Target: cytidine deaminase from Alphaproteobacteria.

Target sequence: MDEAVIGKLTQHALAARNNAYAPYSHFQVGAALITDDGQVFSGCNVENAAYPEGVCAEAGAISAMVSAGGSRVIETITIAGKGLIPCLPCGGCRQKIREFATERTCVLVVDENGEQLFKDSLHSILPFSFGPENLETSNQKEQAE

Starting minibinder: GPHVVVEGEPDASSYRVTPTLKKLDDQGNYLALVKIENPDGRSMVRRVKVKEGEPWEATIVWRGHSWRARLQ

Modelled complex:
């Protein structure tokens, strides 16, 4: 992947992180994704007093992507967090990304200074996952034969 | 001074492992970094605060392989 694209996603993820609403955990997360047709979308975590109602940064970026009405194929998603341990997406957010991922979809993680801490495929961090292909008509058609 | 030693499993020999140690203060506190890269350009970085003279060991597991890092 192009160094300029990595830099752009890092900048957008960090900018989104700065706007995160995290009054309960004080842990701000930003995300920026690029689609296979080159469009960039970002989001940040939005906490809720009813903790299960919080929304992750990744979900916010995905919502912006889908709302824009263009490509829904994620080529790369960058997550910006804080601290020594890479802020990898939680299991639920990995599944949310998976819905719009290919086998080559890349997950990048940076710290609060933009330093890259992790680079791997979504497939590598969510192996043997349930996906849209499990519900495809062609799979049901083949099974009926 | 202190340094980080990393030992990997035999079948992880194609991975590049780069340990570094950054001084944080004059009281013997350091940031230990272990960067691991595979031939396909995937990478991960483990970062841990360590203190000179205190034993430290970690097992890093990634892509089906494991590495042991120690402060010496």

The structures and binding effects described here, however plausible, are computed rather than measured.

## Trial 1: Arg47→Trp

Binder Arg47, on strand 4, forms a salt bridge with target Asp111, hydrogen-bonds to the backbone of Gly83 and Leu84, and rests against Leu84 and Leu117. The binder bearing Arg47→Trp is predicted to stick far worse than the starting design, so Arg47 stays.

The variant cannot be placed reliably on the target. Tryptophan is rigid and uncharged, and probably cannot replace arginine's polar contacts.

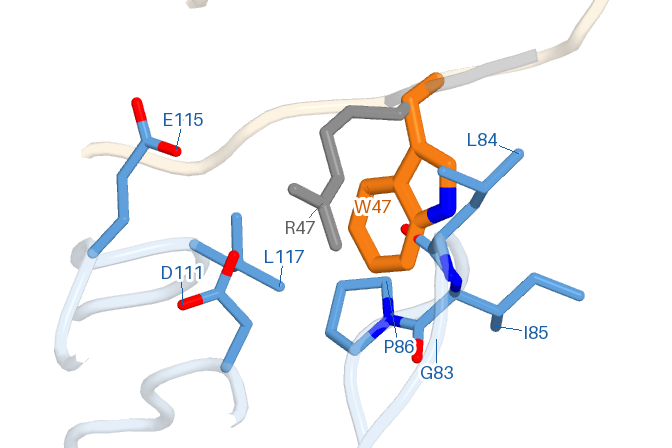
Arg47→Trp laid onto the earlier pose, with the old side chain gray, the new one orange, and target residues, including Leu84, Asp111 and Leu117, blue. Throughout, dashed lines are the polar contacts of just the one model drawn; only those that persist from model to model count as bonds in the text.

## Trial 2: Arg42→Asn and Met44→Leu

On binder strand 4, Arg42 lies against target Lys119 and Asp120, and Met44 against target Phe118. Relative to the starting design, the variant is predicted to bind far better, and both changes carry forward.

Asn42 touches only target Asp120, while Leu44 keeps the Phe118 contact. Removing a positive charge beside target Lys119 may ease repulsion, but neither change is tested alone.

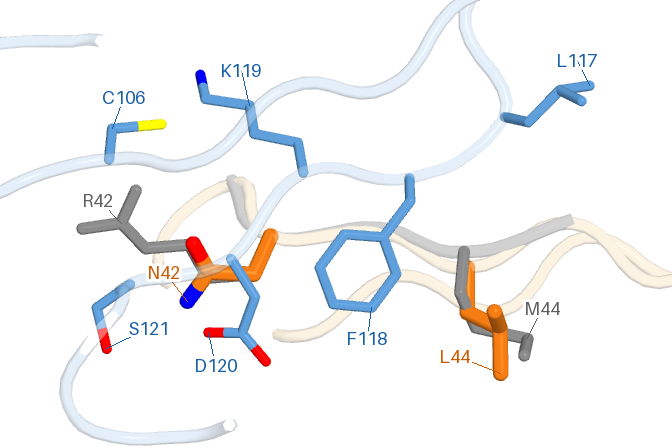
Arg42→Asn and Met44→Leu beside target Phe118, Lys119 and Asp120.

## Trial 3: Leu33→Arg

Binder Leu33, on strand 3, has no consistent contact with the target. Relative to the best design so far, Leu33→Arg strengthens the predicted association and is kept.

Arg33 forms a salt bridge with target Glu115, and binder Arg47 now does too. The added positive charge likely suits this acidic part of the target.

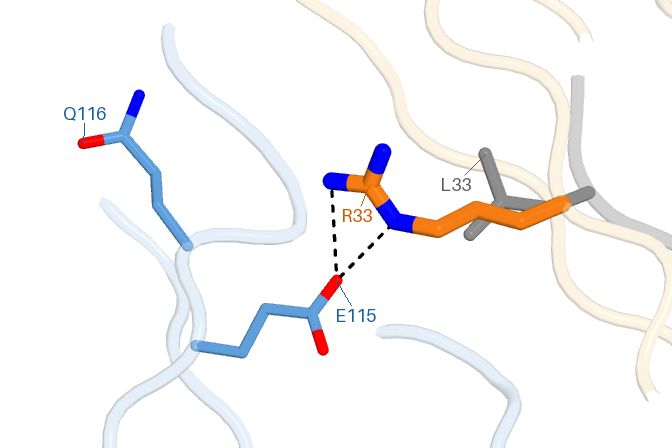
Leu33→Arg beside target Glu115 and Gln116.

## Trial 4: Asn42→Asp and Val45→Ser

Binder Asn42 touches target Asp120. Val45, further along strand 4, sits against target Leu117 and shares a backbone hydrogen bond with it. In this variant, modelled binding is far weaker than in the best design so far, and both changes are dropped.

No dependable bound structure emerges. Aspartate may repel target Asp120, and serine offers Leu117 less nonpolar surface, but the two effects cannot be separated.

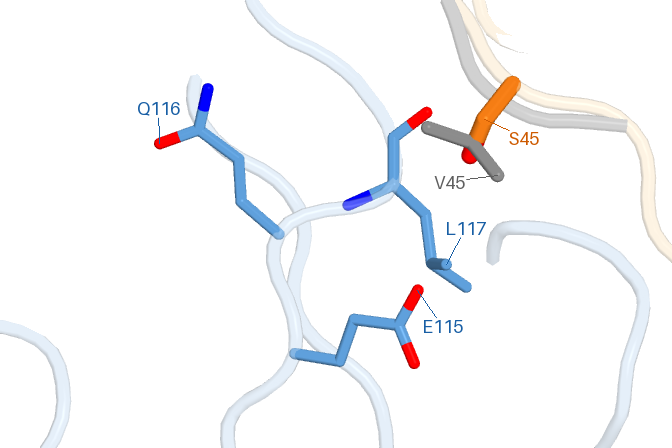
Val45→Ser laid onto the earlier pose, near target Glu115, Gln116 and Leu117.

## Trial 5: Leu44→Ala

Consider Leu44→Ala, which shortens a binder side chain resting on target Phe118. It leaves predicted binding about level with the best design so far, and Leu44 stays.

Alanine still reaches target Phe118, suggesting that this position needs little bulk.

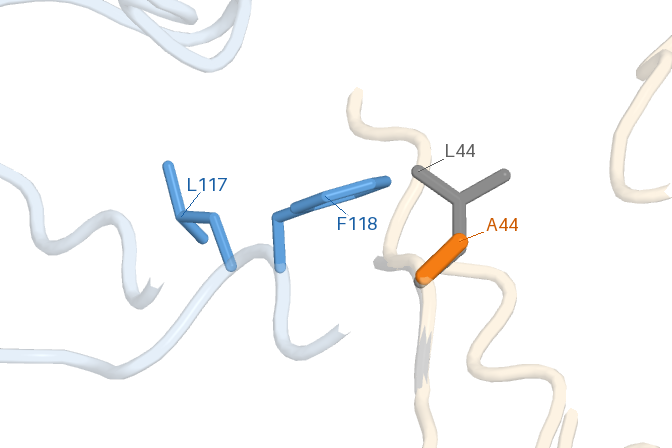
Leu44→Ala beside target Leu117 and Phe118.

## Trial 6: Pro10→Ala and Trp62→Tyr

Binder Pro10 sits in a loop without lasting target contact, while Trp62, on strand 5, hydrogen-bonds to target Asp120. For this pair, computed binding holds roughly steady against the best design so far, and neither change is kept.

Ala10 makes no regular contact either. Tyr62 preserves the hydrogen bond, presumably through its hydroxyl. Binder Ser43 loses its hydrogen bond to target Gln116 at no apparent cost.

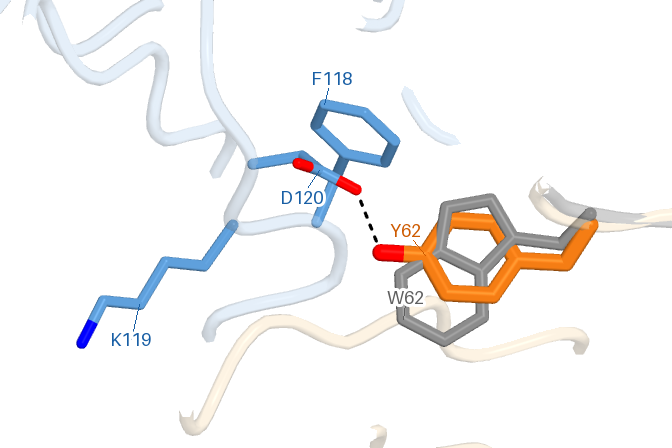
Trp62→Tyr beside target Phe118, Lys119 and Asp120.

## Trial 7: Trp62→Tyr

Binder Trp62, the hydrogen-bond partner of target Asp120, now changes alone. The binder bearing Trp62→Tyr is expected to stick about as well as the best design so far, so Trp62 stays.

Again the bond to target Asp120 survives and the one between binder Ser43 and target Gln116 disappears. Either aromatic donor seems adequate here.

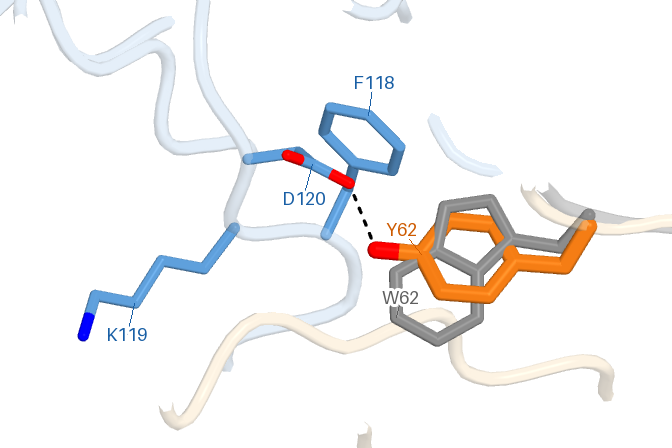
Trp62→Tyr with target Phe118, Lys119 and Asp120.

## Trial 8: Arg47→Ala and Trp62→Phe

Binder Arg47 pairs with target Asp111 and Glu115 and contacts Gly83, Leu84 and Leu117. Binder Trp62 hydrogen-bonds to target Asp120. Relative to the best design so far, the variant is predicted to bind worse and is set aside.

Ala47 touches only target Leu84, and Phe62 leans on target Phe118 with no bond to Asp120. Binder Arg33 also loses its salt bridge. The missing polar contacts probably explain the decline, though each change's share is unknown.

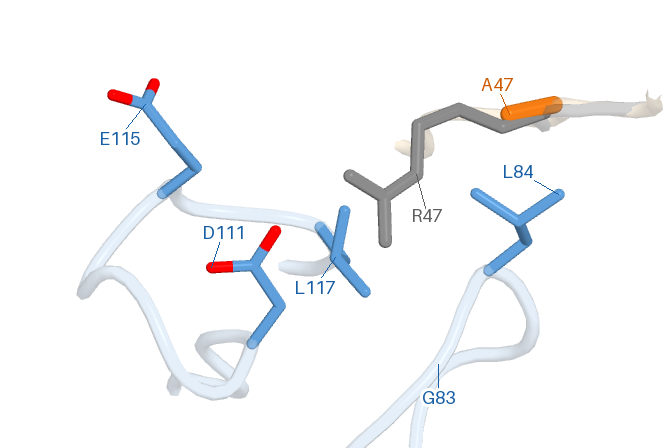
Arg47→Ala beside target Leu84, Asp111 and Glu115.

## Trial 9: Asn42→Val and Arg47→Met

Binder Asn42 touches target Asp120, while binder Arg47 links the target's Gly83–Leu84 loop with Asp111, Glu115 and Leu117. In this variant, modelled binding is far weaker than in the best design so far, and neither change is kept.

Val42 still touches target Asp120, and binder Arg63 gains a hydrogen bond to target Ser124. Met47 still lies against both target leucines but loses the salt bridges and hydrogen bonds. Nonpolar contact alone seems insufficient there, although Val42 may also contribute.

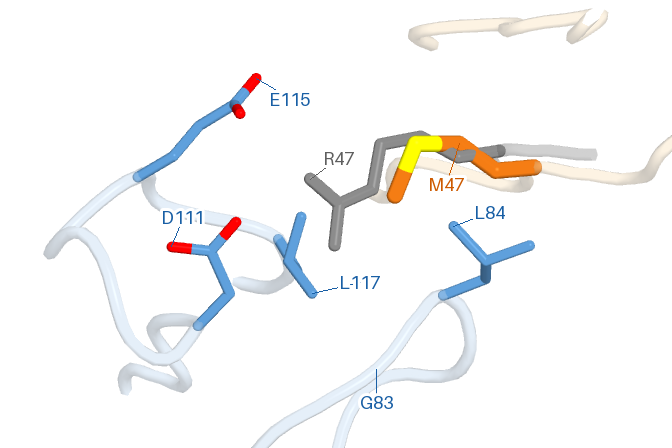
Arg47→Met beside target Leu84, Asp111, Glu115 and Leu117.

## Trial 10: Val45→Phe

Binder Val45 meets target Leu117 through close packing and a backbone hydrogen bond. Consider Val45→Phe, which worsens predicted binding relative to the best design so far and is dropped.

Phe45 keeps both interactions and adds contact with target Gln116, so the contacts do not explain the loss. The ring may fit between the paired strands less comfortably than compact valine.

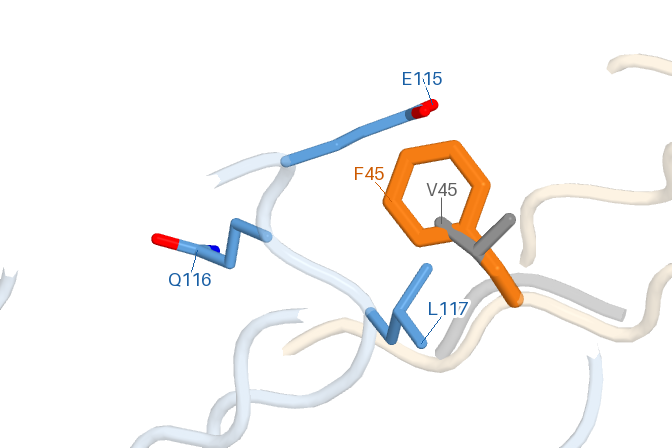
Val45→Phe beside target Glu115, Gln116 and Leu117.

## Trial 11: Val45→Leu and Arg47→Ala

Both binder residues rest on target Leu117, and Arg47 also holds the target's Gly83–Leu84 loop, Asp111 and Glu115. For this pair, computed binding is far lower than for the best design so far, which stands.

The variant has no trustworthy placement on the target. It fares worse than the Ala47 variant of trial 8, hinting that leucine adds a penalty, though the two also differ at binder position 62.

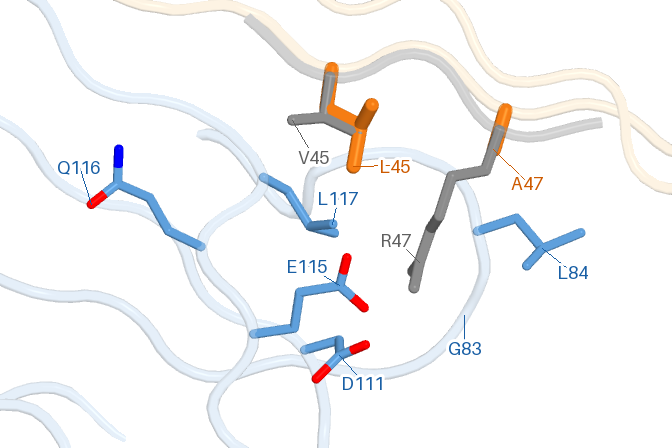
Arg47→Ala and Val45→Leu near target Leu84, Asp111, Glu115 and Leu117.

## Trial 12: Pro10→Lys and Thr20→Arg

Neither binder Pro10, in its loop, nor Thr20, on strand 2, contacts the target consistently. The binder bearing both changes is predicted to stick about as well as the best design so far, and neither carries forward.

The new side chains find no stable partner. Added positive charge apparently does little without an acidic target residue to pair with.

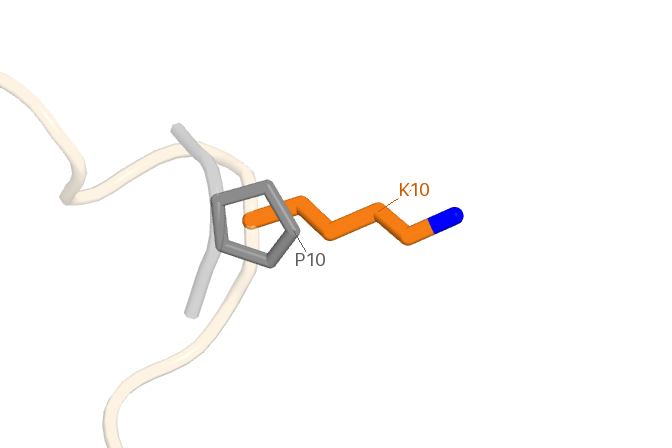
Pro10→Lys, with no target residue close enough to draw.

## Trial 13: Gly41→Tyr and Arg47→Trp

Binder Gly41, on strand 4, only grazes target Lys119, while binder Arg47 engages target Gly83, Leu84, Asp111, Glu115 and Leu117. Relative to the best design so far, the variant is expected to bind far worse and is discarded.

Tyr41 likewise just brushes target Lys119, and Trp47 retains only contact with target Leu84. Given trial 1, losing the arginine is the likely main cause.

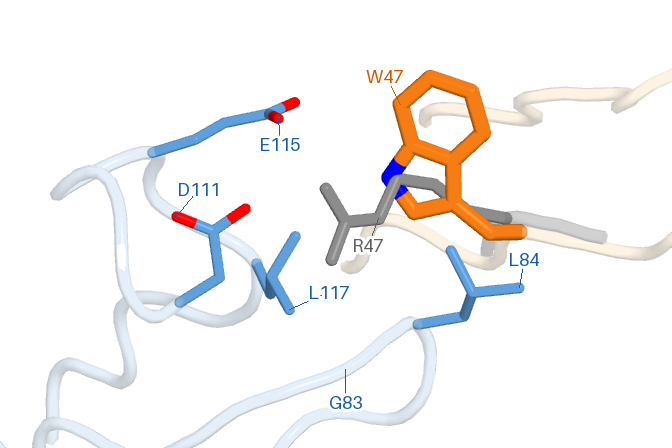
Arg47→Trp beside target Leu84, Asp111, Glu115 and Leu117.

## Trial 14: Ser43→Leu and Val48→Tyr

On binder strand 4, Ser43 hydrogen-bonds to target Gln116 and pairs backbone to backbone with Lys119. Binder Val48 skims target Leu84. Relative to the best design so far, these changes strengthen the predicted association, and both are kept.

Leu43 retains the backbone bond and rests against target Gln116 instead of hydrogen-bonding to it. Tyr48 stays at the fringe, and binder Leu44 eases away from target Phe118. The contacts do not clearly account for the gain or show which change supplies it.

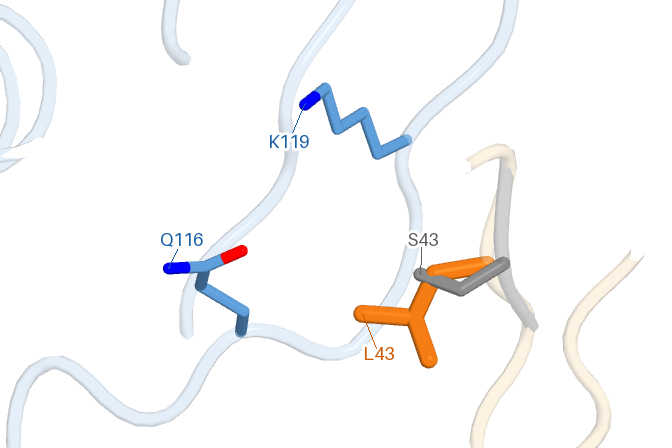
Ser43→Leu beside target Gln116 and Lys119.

## Trial 15: Leu43→Ser and Tyr48→Phe

Binder Leu43 contacts target Gln116 and the Lys119 backbone, while binder Tyr48 hardly reaches target Leu84. In this variant, modelled binding is about as strong as in the best design so far, so Leu43 and Tyr48 stay.

Ser43 keeps only the backbone bond, Phe48 remains peripheral, and binder Lys49 gains contact with target Leu84. Since leucine appears dispensable, an aromatic residue at binder position 48 may underlie the previous gain, perhaps by supporting the strand.

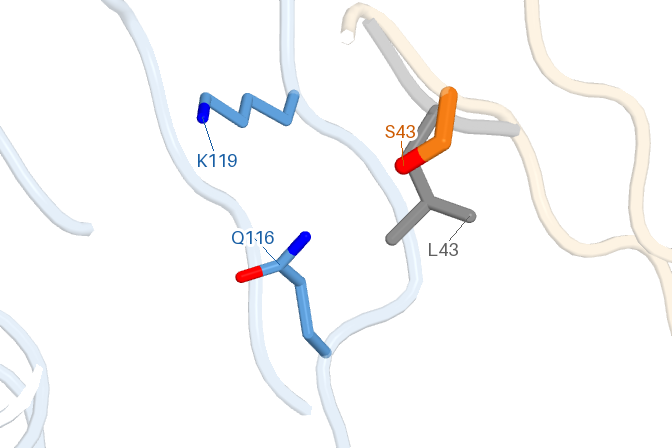
Leu43→Ser beside target Gln116 and Lys119.

## Trial 16: Leu44→Phe and Val45→Ser

Binder Leu44 now only brushes target Pro86, Leu117 and Phe118, while binder Val45 sits on target Leu117 and bonds to its backbone. Consider the two changes together, which worsen predicted binding against the best design so far and are dropped.

Phe44 reaches target Phe118, and Ser45 keeps both Leu117 interactions. Binder Leu43 and Arg46 gain contacts with target Leu117 and Ile85, respectively, and binder Arg47 gains a backbone bond to target Leu84. However, binder Leu31 leaves target Leu84, and Arg47 leaves target Leu117. Poorer cover of these leucines may outweigh the additions.

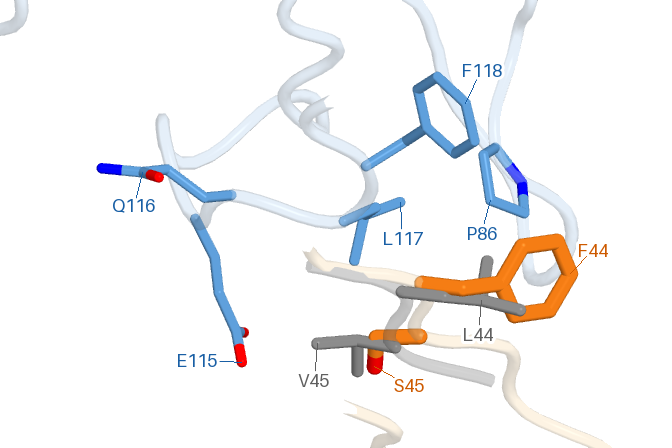
Val45→Ser and Leu44→Phe near target Pro86, Leu117 and Phe118.

## Final design

The best design overall comes from trial 14 and carries Leu33→Arg, Arg42→Asn, Ser43→Leu, Met44→Leu and Val48→Tyr. It is predicted to bind far better than the start, with a confidently modelled interface.

Final sequence: GPHVVVEGEPDASSYRVTPTLKKLDDQGNYLARVKIENPDGNLLVRRYKVKEGEPWEATIVWRGHSWRARLQ

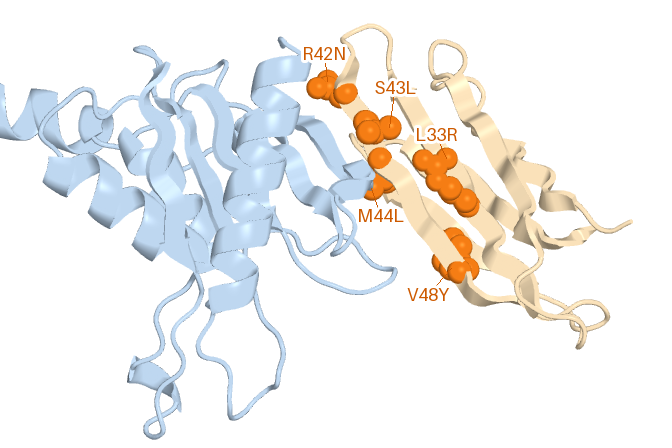
The final complex, with the target pale blue, the binder pale orange, and side chains that differ from the start as orange spheres.

## What this target wants

The predictions favor a binder strand that pairs with the target's strand, with backbone hydrogen bonds from binder positions 43 and 45 to target Lys119 and Leu117. Position 45 does best with compact, nonpolar valine. Position 47 favors arginine, which can lie across target Leu84 and Leu117 while reaching Asp111, Glu115 and the Gly83 backbone. A second arginine at binder position 33 helps beside target Glu115, and binder Leu31 adds cover for target Leu84.

Around target Asp120, the favored designs have neutral asparagine at binder position 42, an aromatic hydrogen-bond donor at 62, and a salt bridge from Arg63, which is never varied. Binder position 44 accepts leucine or alanine. Position 43 accepts leucine or serine alongside an aromatic residue at 48, which may itself help.

The predictions argue against replacing binder Arg47 or enlarging Val45 and, less certainly, against serine at 45 or a charge at 42. Changes outside the interface, at binder positions 10 and 20, bring no predicted gain.